The target is a bacterial hemerythrin-like domain-containing protein: MGKIIWSSAYSVQSAFIDHQHQILVGIVNDFNQAIARGEGMKTAYSILNRLIQYAEQHFRDEEKLMEIARYPAEQLQAHIREHEKLTEDIFRHGENWHSYGKEALPEIGRFLKEWLLDHILTSDMKYSKYVANVDDAFLSVR

The starting nanobody, numbered sequentially like the target: QVQLQESGGGLVQAGGSLRLSCAASGNTSSIYIMGWYRQAPGKEREFVAAIFSSGLTIYADSVKGRFTISRDNAKNTVYLQMNSLKPEDTAVYYCASGFGSYWGQGTQVTVSS

All structures here are computed, as is every judgement of whether a change helps binding; nothing was measured.

## Design 1

The binder's Phe52, in CDR2, packs on the target's Ile52, Thr87 and Phe91, while its Ser54 hydrogen-bonds to the target's Glu56. What verdict would you give Phe52Tyr with Ser54Arg?

Unfavourable; predicted binding goes down, and the starting sequence remains the parent. No reliable pose emerges, so contacts cannot explain the loss.

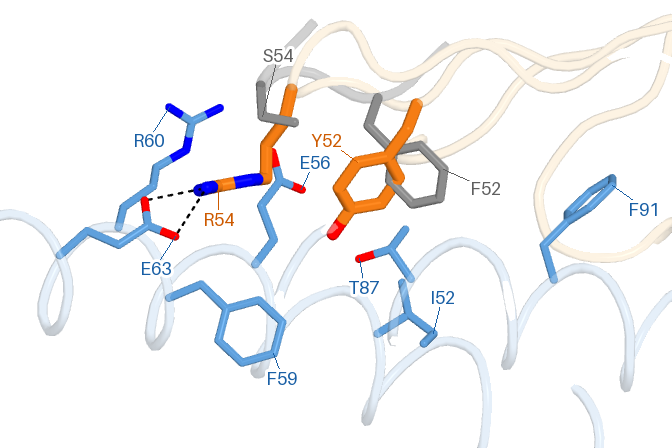
Phe52Tyr and Ser54Arg near the target's Ile52, Glu56 and Phe91, with old side chains gray, new ones orange and target residues blue. The close-ups each come from a single predicted structure, whose polar contacts are dashed; the text follows the consensus of the predictions, so the two can differ.

## Design 2

In CDR3, Phe99 touches the target's Tyr45, Leu48, Asn49, Ile52, Phe91 and Gly94, and Ser101 hydrogen-bonds to Asn49. Verdict on Phe99Leu with Ser101Leu?

Beneficial, by prediction, so this becomes the parent. Leu99 keeps most of that packing and adds a backbone hydrogen bond to Tyr45. Leu101 rests on Asn49, which gains hydrogen bonds from the binder's Tyr32. Leucine may fit the hydrophobic patch better than a ring, though either change could be responsible.

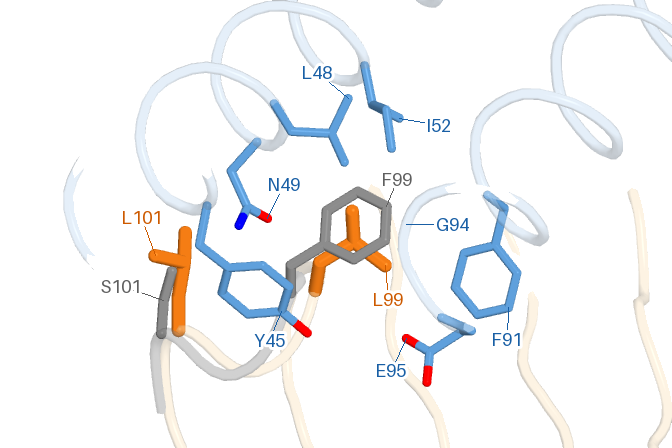
Phe99Leu and Ser101Leu with the target's Tyr45, Leu48, Asn49, Ile52 and Phe91.

## Design 3

CDR2's Leu56 lies on the target's Glu84 and Thr87, and Ile58 on Glu88 and Phe91. Does Leu56Tyr with Ile58Phe weaken or strengthen binding?

It greatly weakens predicted binding, and the parent stays. The pose shifts: Tyr56 reaches the target's Glu56 and Arg60, Phe58 spreads onto Glu84 and Thr87, and the binder's Tyr32 loses its bonds to Asn49. Two neighbouring rings may be too bulky.

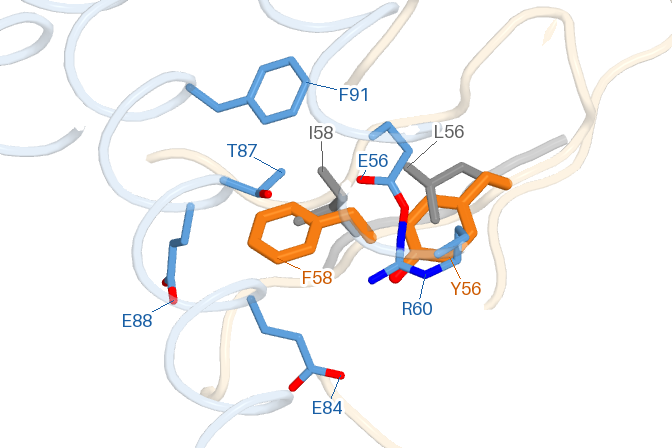
Leu56Tyr and Ile58Phe by the target's Glu56, Arg60, Glu84 and Phe91, with the old binder laid onto the new pose.

## Design 4

Ser29 and Ile31, in CDR1, make no lasting target contact. How would you judge Ser29Asp with Ile31Thr?

Favourable; predicted binding goes up, and both changes carry forward. Asp29's backbone hydrogen-bonds to the target's Gln53, and the binder's Leu99 picks up Gly94. Thr31 still has no steady partner, so the benefit may come indirectly from how the loop sits.

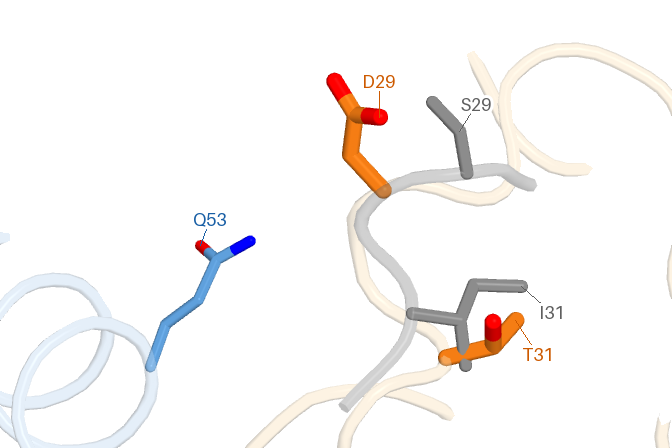
Ser29Asp and Ile31Thr near the target's Gln53, with the old binder laid onto the new pose.

## Design 5

CDR1's Ile33 touches the target's Phe91, and Ile58 touches Glu88 and Phe91. Verdict on Ile33Pro with Ile58Phe?

Detrimental in the model; neither is kept. In a shifted pose, Pro33 holds on to Phe91, but Phe58 leaves it for Glu84 and Thr87. The binder's Tyr32 again loses its bonds to Asn49. Phe58, shared with design 3, is the likelier culprit.

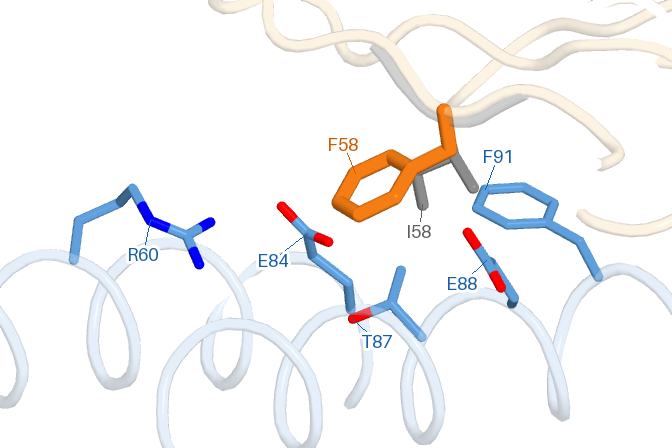
Ile58Phe by the target's Glu84, Thr87 and Phe91, with the old binder laid onto the new pose.

## Design 6

The parent, now carrying Asp29 and Thr31, still has Leu56 on the target's Glu84 and Thr87, and Ile58 on Glu88 and Phe91. Does Leu56Tyr with Ile58Phe weaken or strengthen binding here?

It sharply weakens predicted binding and is dropped. Tyr56 hydrogen-bonds to Glu84's backbone, but Phe58 loses Phe91, and the binder's Tyr37 loses its bond to Glu95. The paired rings seem a poor fit in either background.

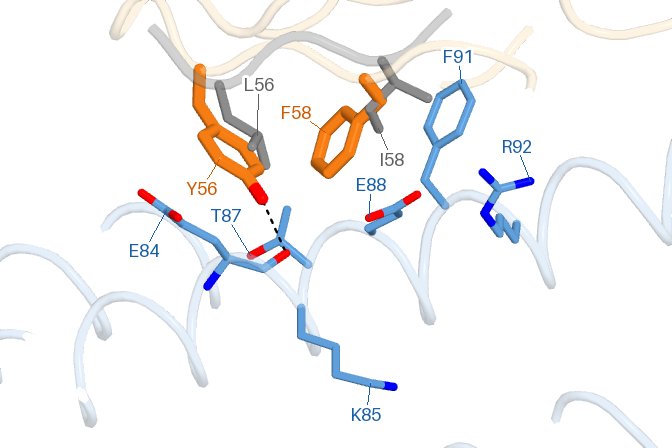
Leu56Tyr and Ile58Phe with the target's Glu84, Thr87, Glu88 and Phe91.

## Design 7

The binder's Leu99 packs on the target's Tyr45, Leu48, Ile52, Phe91 and Gly94, while Gly100 grazes Tyr45. What is your verdict on Leu99Gly with Gly100Ala?

Very unfavourable; computed binding falls steeply, so the parent stands. Ala100 meets Tyr45 and His98, but Gly99 scarcely reaches the target. A methyl group next door probably cannot replace a leucine filling the hydrophobic patch.

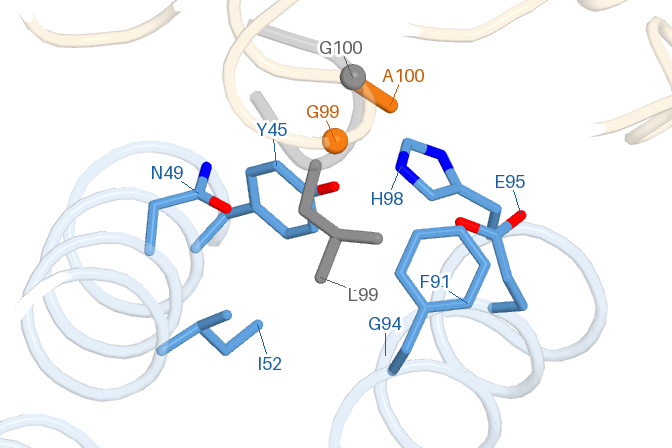
Leu99Gly and Gly100Ala with the target's Tyr45, Ile52, Phe91 and His98.

## Design 8

In CDR2, Ala50 touches the target's Phe91, and Ile58 touches Glu88 and Phe91. Verdict on Ala50Thr with Ile58Met?

Predicted to be detrimental, leaving the parent unchanged. Both keep their partners and Met58 adds Arg92, but the binder's Tyr59 loses its backbone bond to that arginine. Extra bulk over Phe91 may disturb the fit.

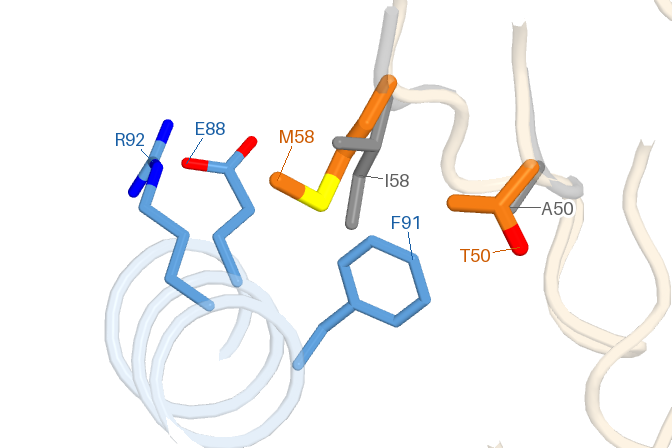
Ala50Thr and Ile58Met with the target's Glu88, Phe91 and Arg92.

## Design 9

The binder's Ile33 sits on the target's Phe91, and Leu56 on Glu84 and Thr87. Does Ile33Pro with Leu56Tyr weaken or strengthen binding?

It strengthens predicted binding, giving a new parent. The pose shifts, with Pro33 on Phe91 and Tyr56 against the target's Glu56 and Arg60. The binder's Tyr32 loses its bonds to Asn49, but framework Tyr37 gains one to Phe91's backbone and Phe47 reaches Glu88. Both changes previously lost alongside Phe58, which suggests that ring was the problem.

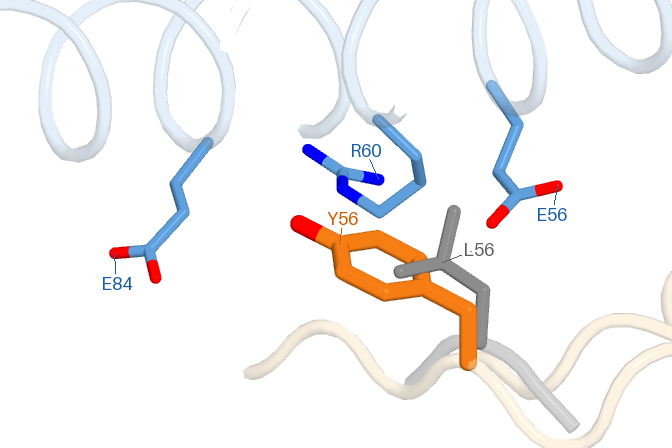
Leu56Tyr by the target's Glu56, Arg60 and Glu84, with the old binder laid onto the new pose.

## Design 10

The binder's Ala50 faces the target's Phe91, and Tyr56 lies on its Glu56 and Arg60. What verdict would you give Ala50Glu with Tyr56Lys?

Strongly unfavourable; predicted binding drops, and the pair is discarded. The model finds no convincing pose. Burying a charge against Phe91 is a plausible cause, without contacts to confirm it.

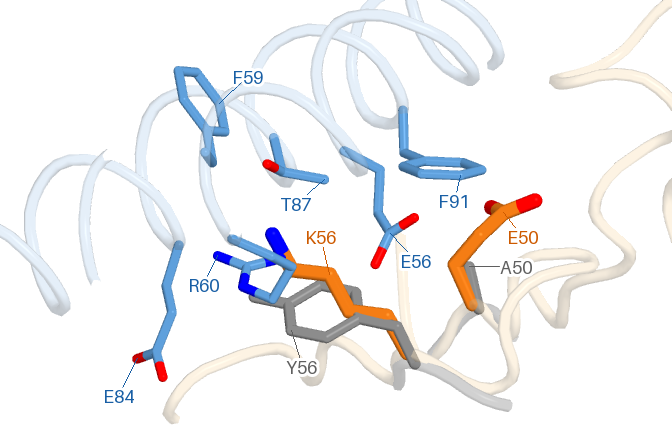
Ala50Glu and Tyr56Lys, laid onto the parent's pose, near the target's Glu56, Arg60 and Phe91.

## Design 11

Ala50 contacts the target's Phe91, and CDR3's Gly98 makes a backbone hydrogen bond to Asn49. Verdict on Ala50Ile with Gly98Ser?

Highly detrimental by prediction; the parent holds. Ser98 merely packs on Asn49. Ile50 touches Phe91, but the binder's Pro33 loses that contact and Tyr37 its bond to Phe91's backbone, so the larger side chain may be crowding its neighbours out.

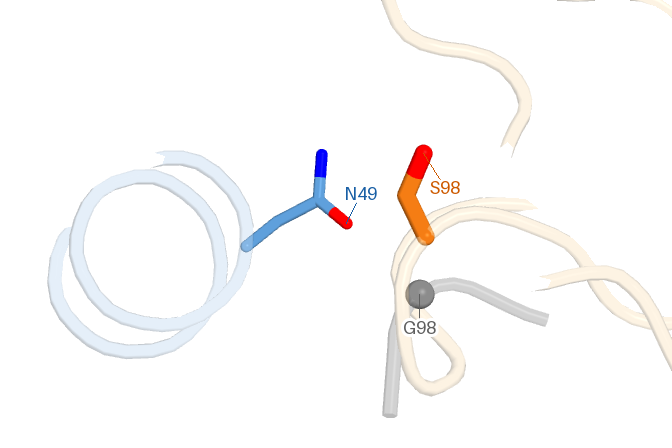
Gly98Ser beside the target's Asn49.

## Design 12

The binder's Tyr56 rests on the target's Glu56 and Arg60, and Gly100 brushes Tyr45 and Trp97. Does Tyr56Phe with Gly100Asp weaken or strengthen binding?

It weakens computed binding greatly and is not kept. Phe56 adds Glu84 and Thr87, Asp100 packs on Tyr45 and His98, and the binder's Tyr37 loses its bond to Phe91's backbone. The loop may need glycine's flexibility, though the missing hydroxyl could also matter.

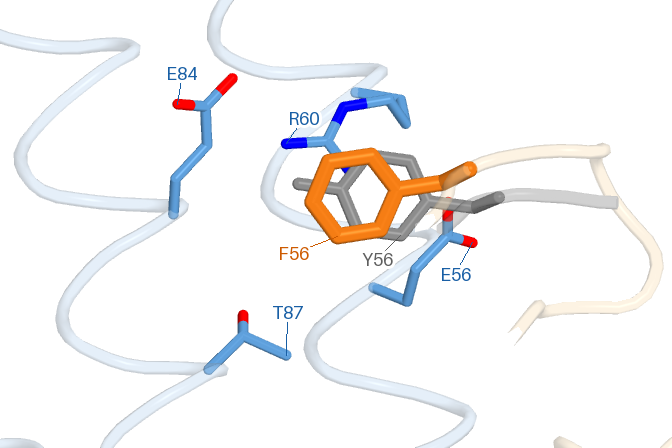
Tyr56Phe with the target's Glu56, Arg60, Glu84 and Thr87.

## Design 13

Tyr56 still meets the target's Glu56 and Arg60, while Leu99 packs on Leu48, Asn49, Ile52, Ile90 and Phe91. How would you judge Tyr56Thr with Leu99Ile?

Neutral; predicted binding is about flat, so the parent stays. Thr56 hydrogen-bonds to the target's Glu56, and Ile99 keeps the hydrophobic partners. A polar bond apparently can stand in for the ring, and one aliphatic side chain for another.

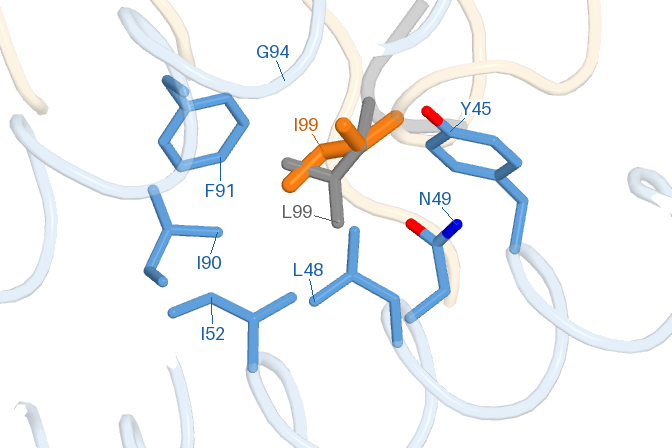
Leu99Ile with the target's Leu48, Ile52, Ile90 and Phe91.

## Design 14

The binder's Ile58 now spans the target's Glu84, Thr87, Glu88 and Phe91, and Leu101 touches Tyr45. Verdict on Ile58Thr with Leu101Thr?

Roughly neutral in the model, and not adopted. Thr58 retains Thr87 and Phe91, Thr101 hydrogen-bonds to Asn49, and the binder's Lys64 forms a salt bridge with Glu88. Polar gains may offset lost packing, with threonine preserving isoleucine's branched shape.

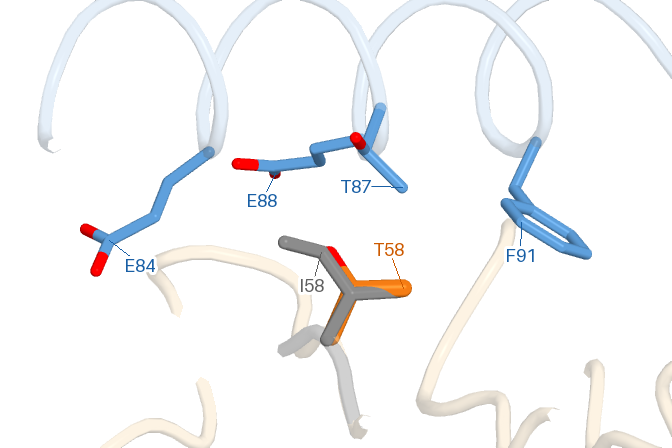
Ile58Thr with the target's Glu84, Thr87, Glu88 and Phe91.

## Design 15

Again, Ala50 touches the target's Phe91, and Tyr56 its Glu56 and Arg60. Does Ala50Phe with Tyr56Glu weaken or strengthen binding?

It severely weakens predicted binding; the parent remains. Phe50 packs on Phe91, while the new glutamate sits close to the target's Glu56. Charge repulsion and crowding could both contribute.

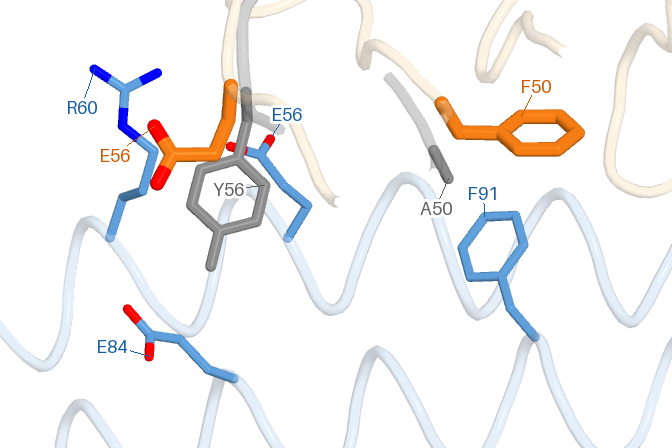
Ala50Phe and Tyr56Glu with the target's Glu56, Arg60 and Phe91.

## Design 16

Ile58 covers the target's Glu84, Thr87, Glu88 and Phe91, and Leu99 the patch around Leu48, Ile52 and Ile90. What verdict would you give Ile58Asn with Leu99Gln?

Very unfavourable; predicted binding falls far below the parent's, and both are dropped. Asn58 hydrogen-bonds to Glu84's backbone but loses Phe91, while Gln99 loses Leu48 and Asn49. Amides are probably costly to bury on this hydrophobic surface.

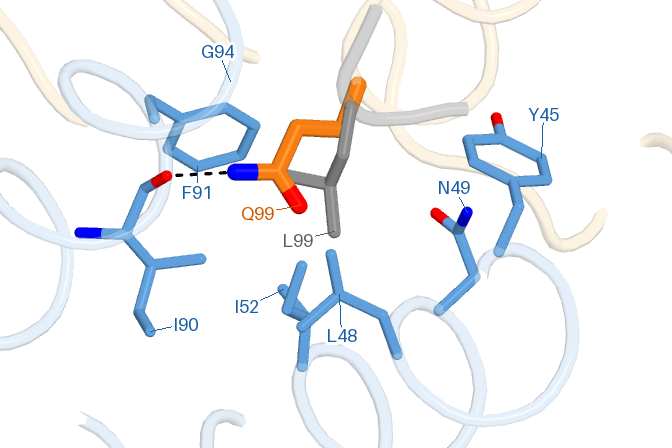
Leu99Gln with the target's Leu48, Ile52, Ile90 and Phe91.

## Design 17

The binder's Phe52 packs on the target's Ile52, Glu56, Thr87 and Phe91, and Gly100 skims Tyr45 and Trp97. Verdict on Phe52Leu with Gly100Phe?

Detrimental, the model predicts, so the parent stands. Leu52 loses Thr87, while Phe100 packs on Tyr45, Gly94 and His98. That added packing may not repay the loss of a ring at 52 or of flexibility at 100.

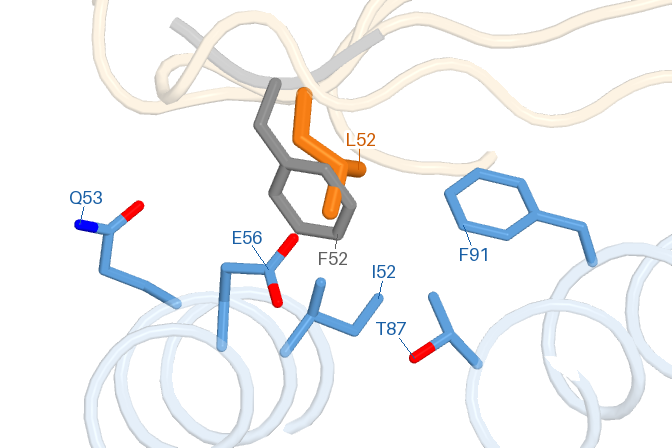
Phe52Leu with the target's Ile52, Glu56, Thr87 and Phe91.

## What the predictions favour

Design 9 is best overall, with a confidently modelled interface and far better predicted binding than the start. It carries Ser29Asp, Ile31Thr, Ile33Pro, Leu56Tyr, Phe99Leu and Ser101Leu: QVQLQESGGGLVQAGGSLRLSCAASGNTDSTYPMGWYRQAPGKEREFVAAIFSSGYTIYADSVKGRFTISRDNAKNTVYLQMNSLKPEDTAVYYCASGLGLYWGQGTQVTVSS

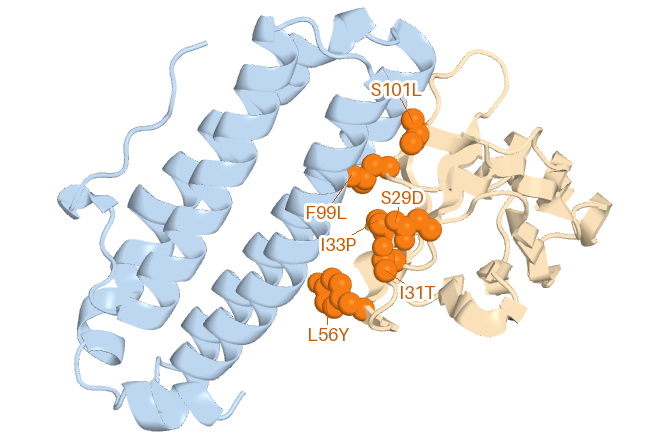
The final complex, with the target pale blue, the binder pale orange and the changed side chains as orange spheres.

Because changes came in pairs, single-position preferences are inferences. The predictions favour covering the helical surface around the target's Phe91 with the binder's Pro33, Tyr37, Phe47, Ala50, Phe52 and Ile58. Binder position 99 wants leucine or isoleucine against the target's Leu48, Ile52 and Ile90. Position 58 suits compact, branched isoleucine or threonine. Position 56 accepts tyrosine or threonine beside the target's Glu56, and 101 accepts leucine or threonine.

The predictions also favour keeping the binder's Ala50, Phe52, Gly98 and Gly100, since every design replacing one fared worse. They argue against phenylalanine at 58, a charge at 56, and glycine or glutamine at 99. Extra contacts alone are not enough: this target seems to want a close fit around Phe91 without crowding.